# Editing a minibinder against a TlpA family reductase

Our target is a TlpA family protein disulfide reductase from an Elusimicrobiota bacterium.

Target sequence: MKSFPVRRPLSLLTVLLGTALWTACGSNSNGRPAEAPSRRAERAVPSGDENRAPGFSLLDTQGKTVALADFKGQVVFIDFWATWCPPCRMSMPLVEKLHAAYQGKPVQVLGLNLDEDPDDVRKFVAKKQTPYPVLLAGNSDISSAYGVGGIPHFVLIDQEGRVAGVWPGFASGMDKEWRAAIDKLLGV

Starting binder: DRYSPYYRITYMFRRRRRMSREDEEEYRRLLDELDEAGEDEERQREIMRRFQELSERSGAYRLYYLDQ

Modelled complex:
């Protein structure tokens, strides 16, 4: 993602989307040496605003308020899921293993649950003994704000609150990609 | 690159469109079977195929299954 300052004027829609991409690619910032989204290039655009993860403040299954801002300085891994979602049930053991693998490290796993009825979620979590916080995101706009079109949907957020990875859906072996991305953010 | 089936379900799927009681019970049984299968990929695939058949029959949800 780029953190870049100057917005071009609006252009015609169909051809202009293609033209706008060319103009953006062809217009160098300020005549300085082109540097991929350099933090040193320009201060006209706030760093990371384009990749900022949408904020939230939600109840967990025990009635505690949990906000994304509580985890500034940590890597956050989000699993958007629902109790009725078959592929979410398939991915859940891998998310639990991910949580266990990073115990004691600055990594927080959160399940953002999309069930409409919180009681279904509470019963599920109590029976399953889910080892990480499950937040009640049903009936909220949070999944829409993250661009979730289907579940499961996984999002990695860096220590500054920026989106660092997105995995729509579930495929076998995807947890290796999650771990590699987390380790990169931790510098290991 | 690496490949295996790609599973997702749209959360926008017609929650207002209800399944019959028989279909709802089958759905729950399939969820239980899926939990029991754990990480057994061949068993998971079989169960997910049955979810796909139920989706097509009931029209109550949409399951995307990409086996390529």

Every structure and outcome here is a computed prediction, not a laboratory measurement.

## 1. Tyr27→Trp + Met48→Tyr

We begin in the binder's helices. Tyr27 hydrogen-bonds to the backbone of target Trp84 and touches Pro86, while binder Met48 rests against target Pro86 and Met90.

Predicted affinity decreases, so the starting design remains our incumbent, the best so far. Trp27 keeps the old contacts and Tyr48 adds target Pro87, but the binder shifts, giving up contacts at its Arg8 and Leu63. Perhaps the extra bulk is hard to accommodate.

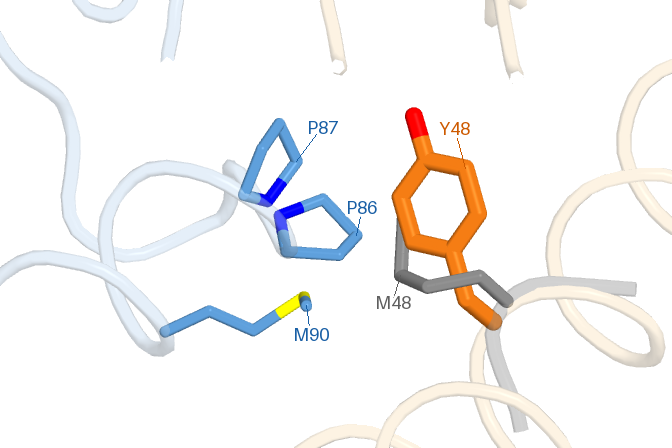
Met48→Tyr, with the old side chain gray, the new one orange, and target Pro86, Pro87 and Met90 blue. Each close-up shows one of several predicted models, with close polar atoms joined by dashes; a bond that most other predictions lack is treated as absent in the text.

## 2. Tyr11→Lys + Phe51→Met

On the binder's first strand, Tyr11 lies against target Trp84, Leu114 and Ile151. Its second helix sets Phe51 on target Pro86.

This variant is predicted to bind worse. Met51 still reaches the proline, but Lys11 only grazes target Gly149. A charged side chain probably suits that hydrophobic patch poorly.

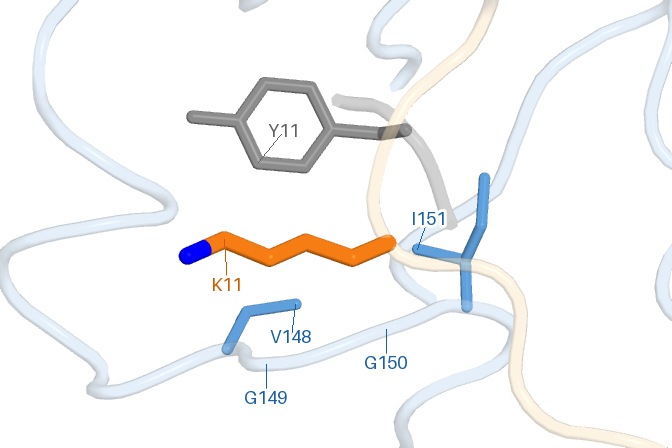
Tyr11→Lys beside target Val148 to Ile151, with the old binder overlaid on the new pose.

## 3. Met12→Glu + Phe13→Met

Now take two residues on the binder's first strand, neither in steady contact with the target.

Predicted affinity is essentially unchanged, and the incumbent stays. The replacements make no lasting contact either, which may be why even a new charge is tolerated.

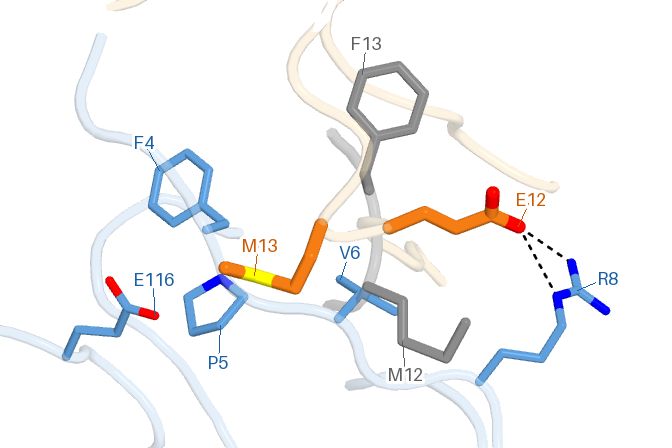
Met12→Glu + Phe13→Met in overlay, with target Phe4, Pro5, Val6, Arg8 and Glu116.

## 4. Arg2→Thr + Phe51→Leu

Arg2, in the binder's opening loop, has no regular partner. Phe51, remember, touches target Pro86.

The variant is predicted to bind about as well, and we leave it behind. Thr2 stays free, Leu51 holds the proline, and in a shifted pose binder Asp32 pairs with target Arg89. Position 51 apparently can manage without a ring.

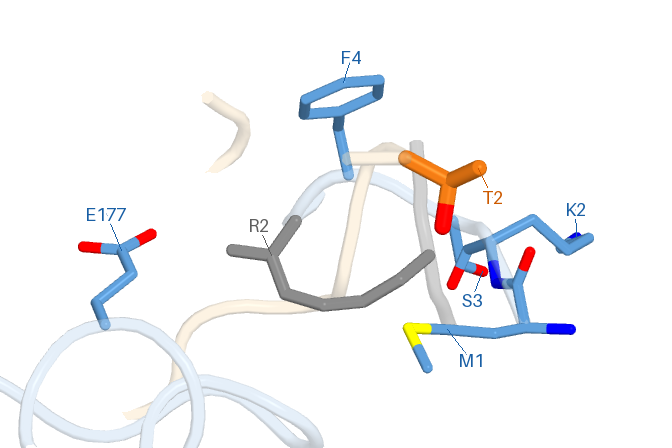
Arg2→Thr, with target Met1 to Phe4 and Glu177.

## 5. Arg8→Tyr + Gln44→Ile

The binder's loop residue Arg8 meets target Gly169, and Gln44, on its second helix, meets target Met90.

Predicted affinity holds level, so neither edit is kept. Tyr8 only brushes target Phe170, while Ile44 preserves the methionine contact and binder Met48 picks up target Pro87. Small gains and losses may cancel.

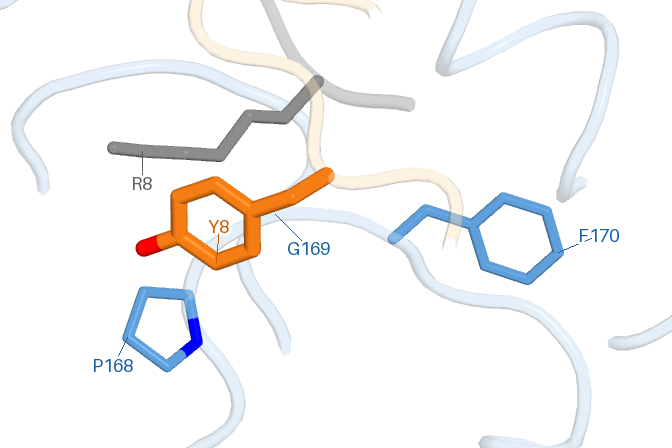
Arg8→Tyr in overlay, beside target Pro168, Gly169 and Phe170.

## 6. Tyr11→Leu + Tyr64→Glu

We return to Tyr11, against target Trp84, Leu114 and Ile151. Tyr64, on the binder's second strand, has no steady contact.

Predicted affinity increases, and this becomes the incumbent. As the pose shifts, Leu11 lies along target Leu114 and Val148 to Ile151, forming a backbone hydrogen bond with Gly149. Glu64 stays unengaged. The edits arrive together, but plausibly leucine lets the strand settle closer while keeping the hydrophobic character lysine lacks.

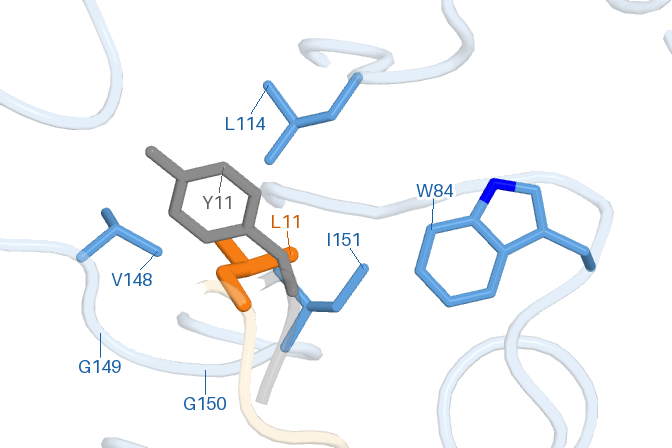
Tyr11→Leu in overlay, among target Trp84, Leu114 and Val148 to Ile151.

## 7. Tyr27→Leu + Gln44→Leu

Binder Tyr27 supplies that hydrogen bond to target Trp84 and touches Pro86; binder Gln44 leans on target Met90.

The pair is predicted to bind far worse. Leu27 scarcely reaches the tryptophan, Leu44 loses its partner, and binder Glu41 drops its hydrogen bond to target Ser172. Since position 44 accepted isoleucine, suspicion falls on Leu27, whose side chain cannot hydrogen-bond.

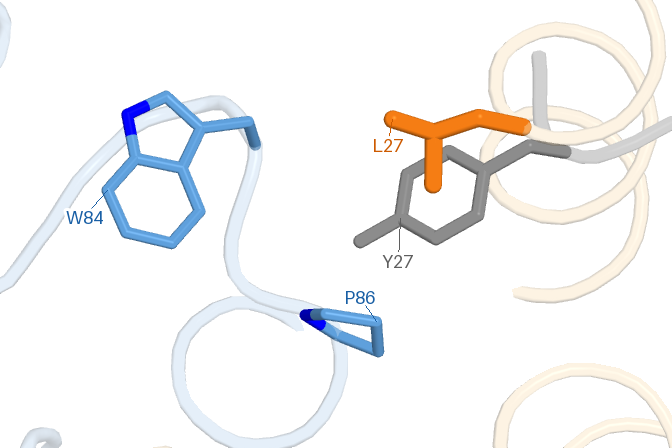
Tyr27→Leu beside target Trp84 and Pro86.

## 8. Pro5→Met + Leu34→Arg

Pro5, in the binder's opening loop, skims target Phe170 to Ser172. On its first helix, Leu34 covers target Pro86 and Met90.

Here predicted affinity decreases. Met5 gains a backbone hydrogen bond with target Ser172, and Arg34 bonds to the backbone of target Arg89 but leaves Pro86. The new bonds may not repay the lost nonpolar packing.

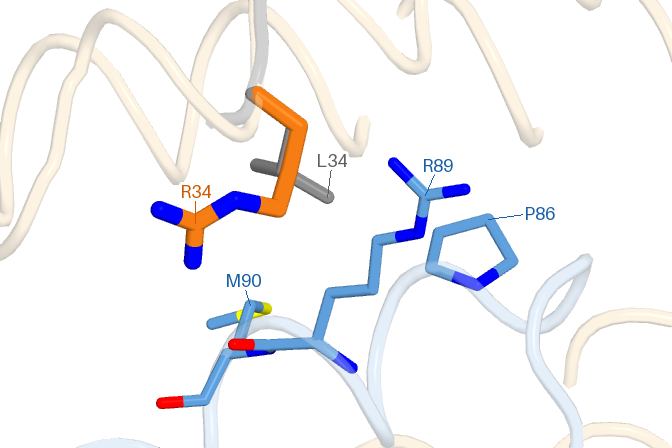
Leu34→Arg in overlay, with target Pro86, Arg89 and Met90.

## 9. Ile9→Met + Leu31→Phe

The binder's strand residue Ile9 contacts target Trp84, Pro86 and Pro87 and pairs backbones with Ile151. Leu31, on the binder's first helix, nestles against target Trp84, Pro86 and Arg89.

We see a large decrease in predicted affinity. Yet both replacements keep most of their partners and add target Cys85. The contacts don't explain a loss this big; shape may matter.

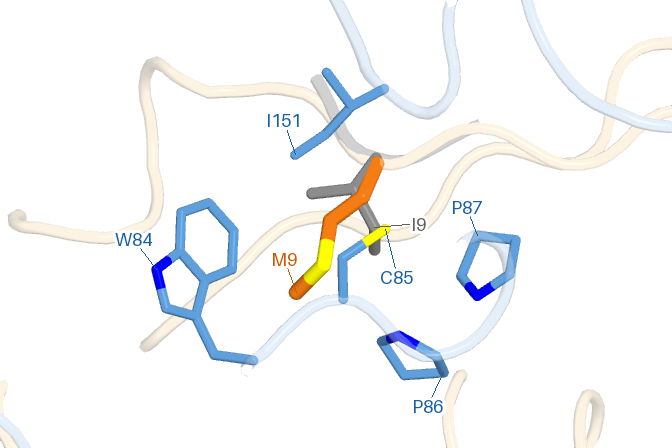
Ile9→Met amid target Trp84 to Pro87 and Ile151.

## 10. Leu31→Ser + Leu34→Arg

These two binder leucines, a helical turn apart, together cover target Trp84, Pro86, Arg89 and Met90.

The variant is predicted to bind far worse. It has no reliable modelled placement, so we cannot read new contacts. Two polar replacements probably strip the helix of its hydrophobic face.

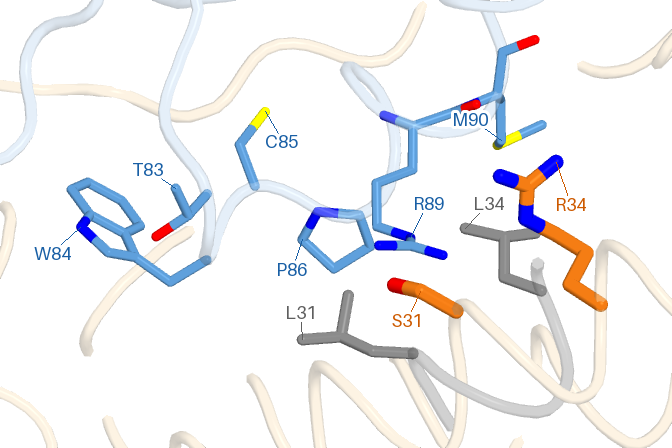
Leu31→Ser + Leu34→Arg, with target Thr83 to Pro86, Arg89 and Met90.

## 11. Leu34→Ile + Asp35→Trp

Stay on that helix, where Leu34 touches target Pro86 and Met90, and binder Asp35 forms a salt bridge with target Arg89.

Predicted affinity decreases. Trp35 spreads over target Arg89, Met92, Phe124 and Lys128, but the salt bridge is gone, and Ile34 misses the proline. Either loss could outweigh the broader contact.

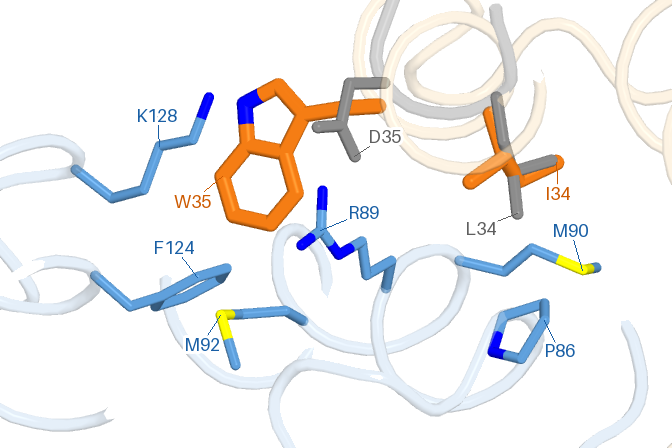
Leu34→Ile + Asp35→Trp, with target Pro86, Arg89, Met90, Met92, Phe124 and Lys128.

## 12. Tyr7→Gly + Arg14→Tyr

Next come the loops flanking the binder's first strand. Tyr7 sits on target Pro87 and Met90 and pairs backbones with Phe170; binder Arg14 has no stable partner.

This variant is predicted to bind better and takes over as incumbent. Gly7 makes little contact, but Tyr14 and Leu11 now reach target Trp84, and binder Ile9 inherits the backbone bond to target Phe170. Glycine may free the strand to slide while tyrosine anchors its far end, though we cannot separate their effects.

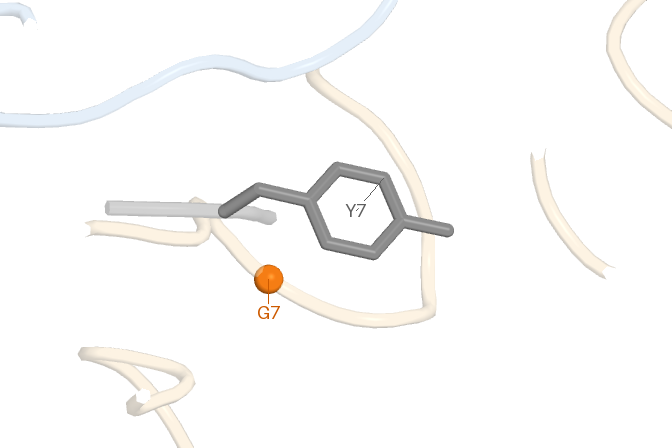
Tyr7→Gly in overlay, with no target residue near enough to draw.

## 13. Gln44→Asn + Leu66→Glu

Binder Gln44 touches target Met90, and Leu66, in the binder's tail, touches target Pro168.

Predicted affinity hardly moves, so the incumbent stands. Asn44 retains the methionine, while Glu66 lets go. New contacts elsewhere, including binder Ile9 with target Met90, may compensate.

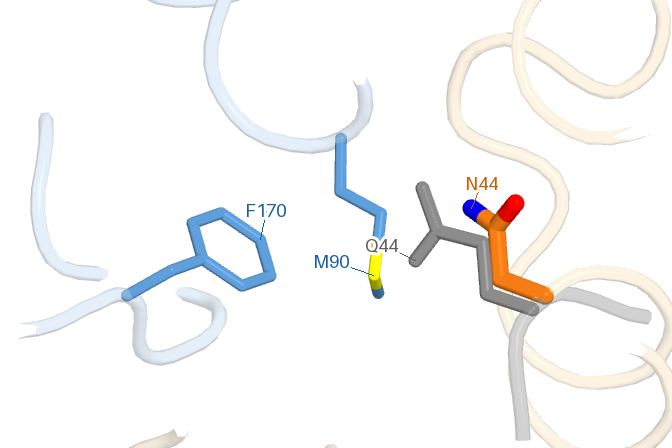
Gln44→Asn beside target Met90 and Phe170.

## 14. Ser4→Val + Leu31→Ala

Ser4, in the binder's opening loop, grazes target Ala171 and Ser172. Binder Leu31 still meets target Trp84, Pro86 and Arg89.

Predicted affinity decreases sharply. Val4 settles on target Phe170 and Ala171, but the pose shifts and binder Ala31 and Tyr14 both lose the tryptophan. Alanine is probably too short. Notice that the phenylalanine and serine variants also suggest leucine fits best, though each carries a second edit.

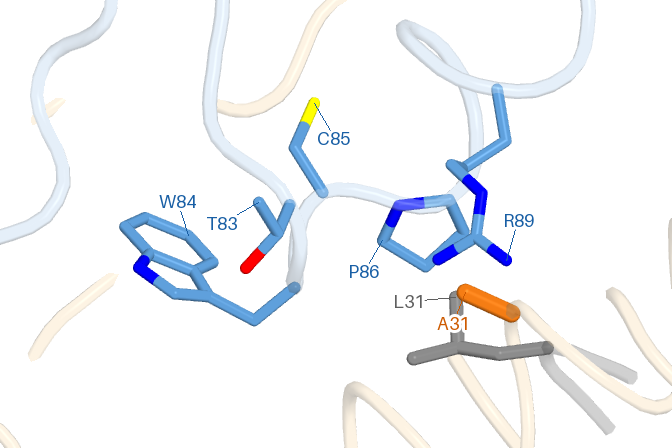
Leu31→Ala, with target Thr83 to Pro86 and Arg89.

## 15. Thr10→Pro + Tyr14→Phe

Thr10, within the binder's first strand, lightly contacts target Pro87, Gly150 to Pro152, and Gly169. Binder Tyr14 rests on target Trp84.

The result is predicted to bind far worse. Phe14 keeps the tryptophan and Pro10 meets target Pro87, but binder Arg8 loses target Gly169 and Phe170 as the pose moves. Proline, rigid and lacking an amide hydrogen, may distort the strand, although the missing tyrosine hydroxyl could also matter.

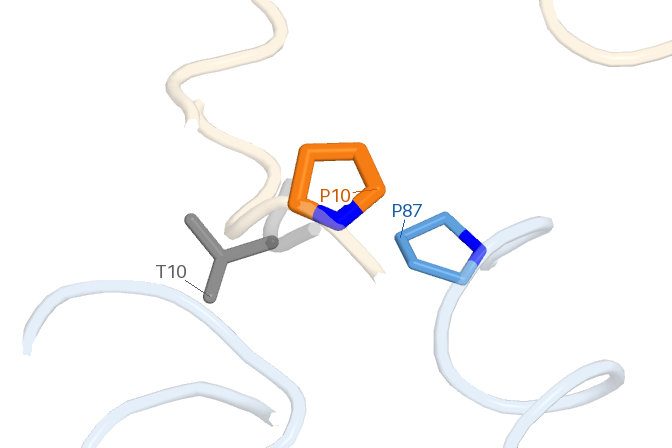
Thr10→Pro in overlay, beside target Pro87.

## What this target wants

The best design overall is variant 12, carrying Tyr7→Gly + Tyr11→Leu + Arg14→Tyr + Tyr64→Glu. It is predicted to bind far better than the start, with a confidently modelled interface.

Final binder: DRYSPYGRITLMFYRRRRMSREDEEEYRRLLDELDEAGEDEERQREIMRRFQELSERSGAYRLEYLDQ

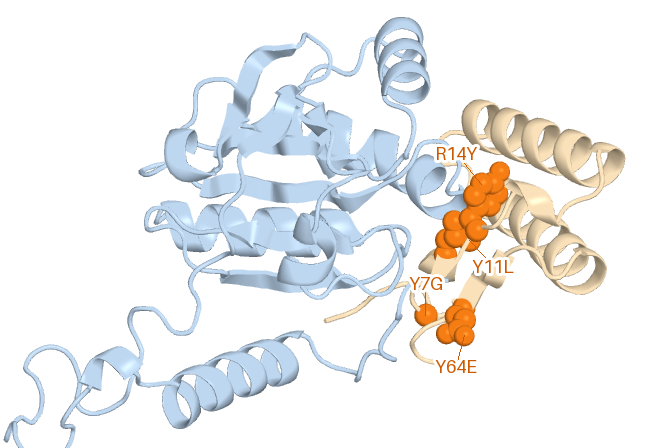
The final complex, target pale blue and binder pale orange, with side chains changed from the start as orange spheres.

The predictions favor a binder strand that bonds to the target's backbone: Ile9 with target Phe170, and Leu11 with target Ile151. Both offer medium-sized hydrophobic side chains, flanked by a flexible Gly7 and an aromatic Tyr14 that covers target Trp84.

From the binder's helices, they favor a hydrogen-bonding tyrosine at 27, leucines at 31 and 34, and nonpolar Met48 and Phe51, all gathered around target Pro86. Binder Asp35 supplies an acidic partner for target Arg89. Binder positions 2, 12, 13 and 66 appear more forgiving.

With the caution that every edit came paired, the predictions argue against lysine at 11, proline in the strand, resizing Leu31, polar replacements for the helical leucines, and giving up Tyr27's hydrogen bond or Asp35's salt bridge. They favor a close fit over sheer bulk.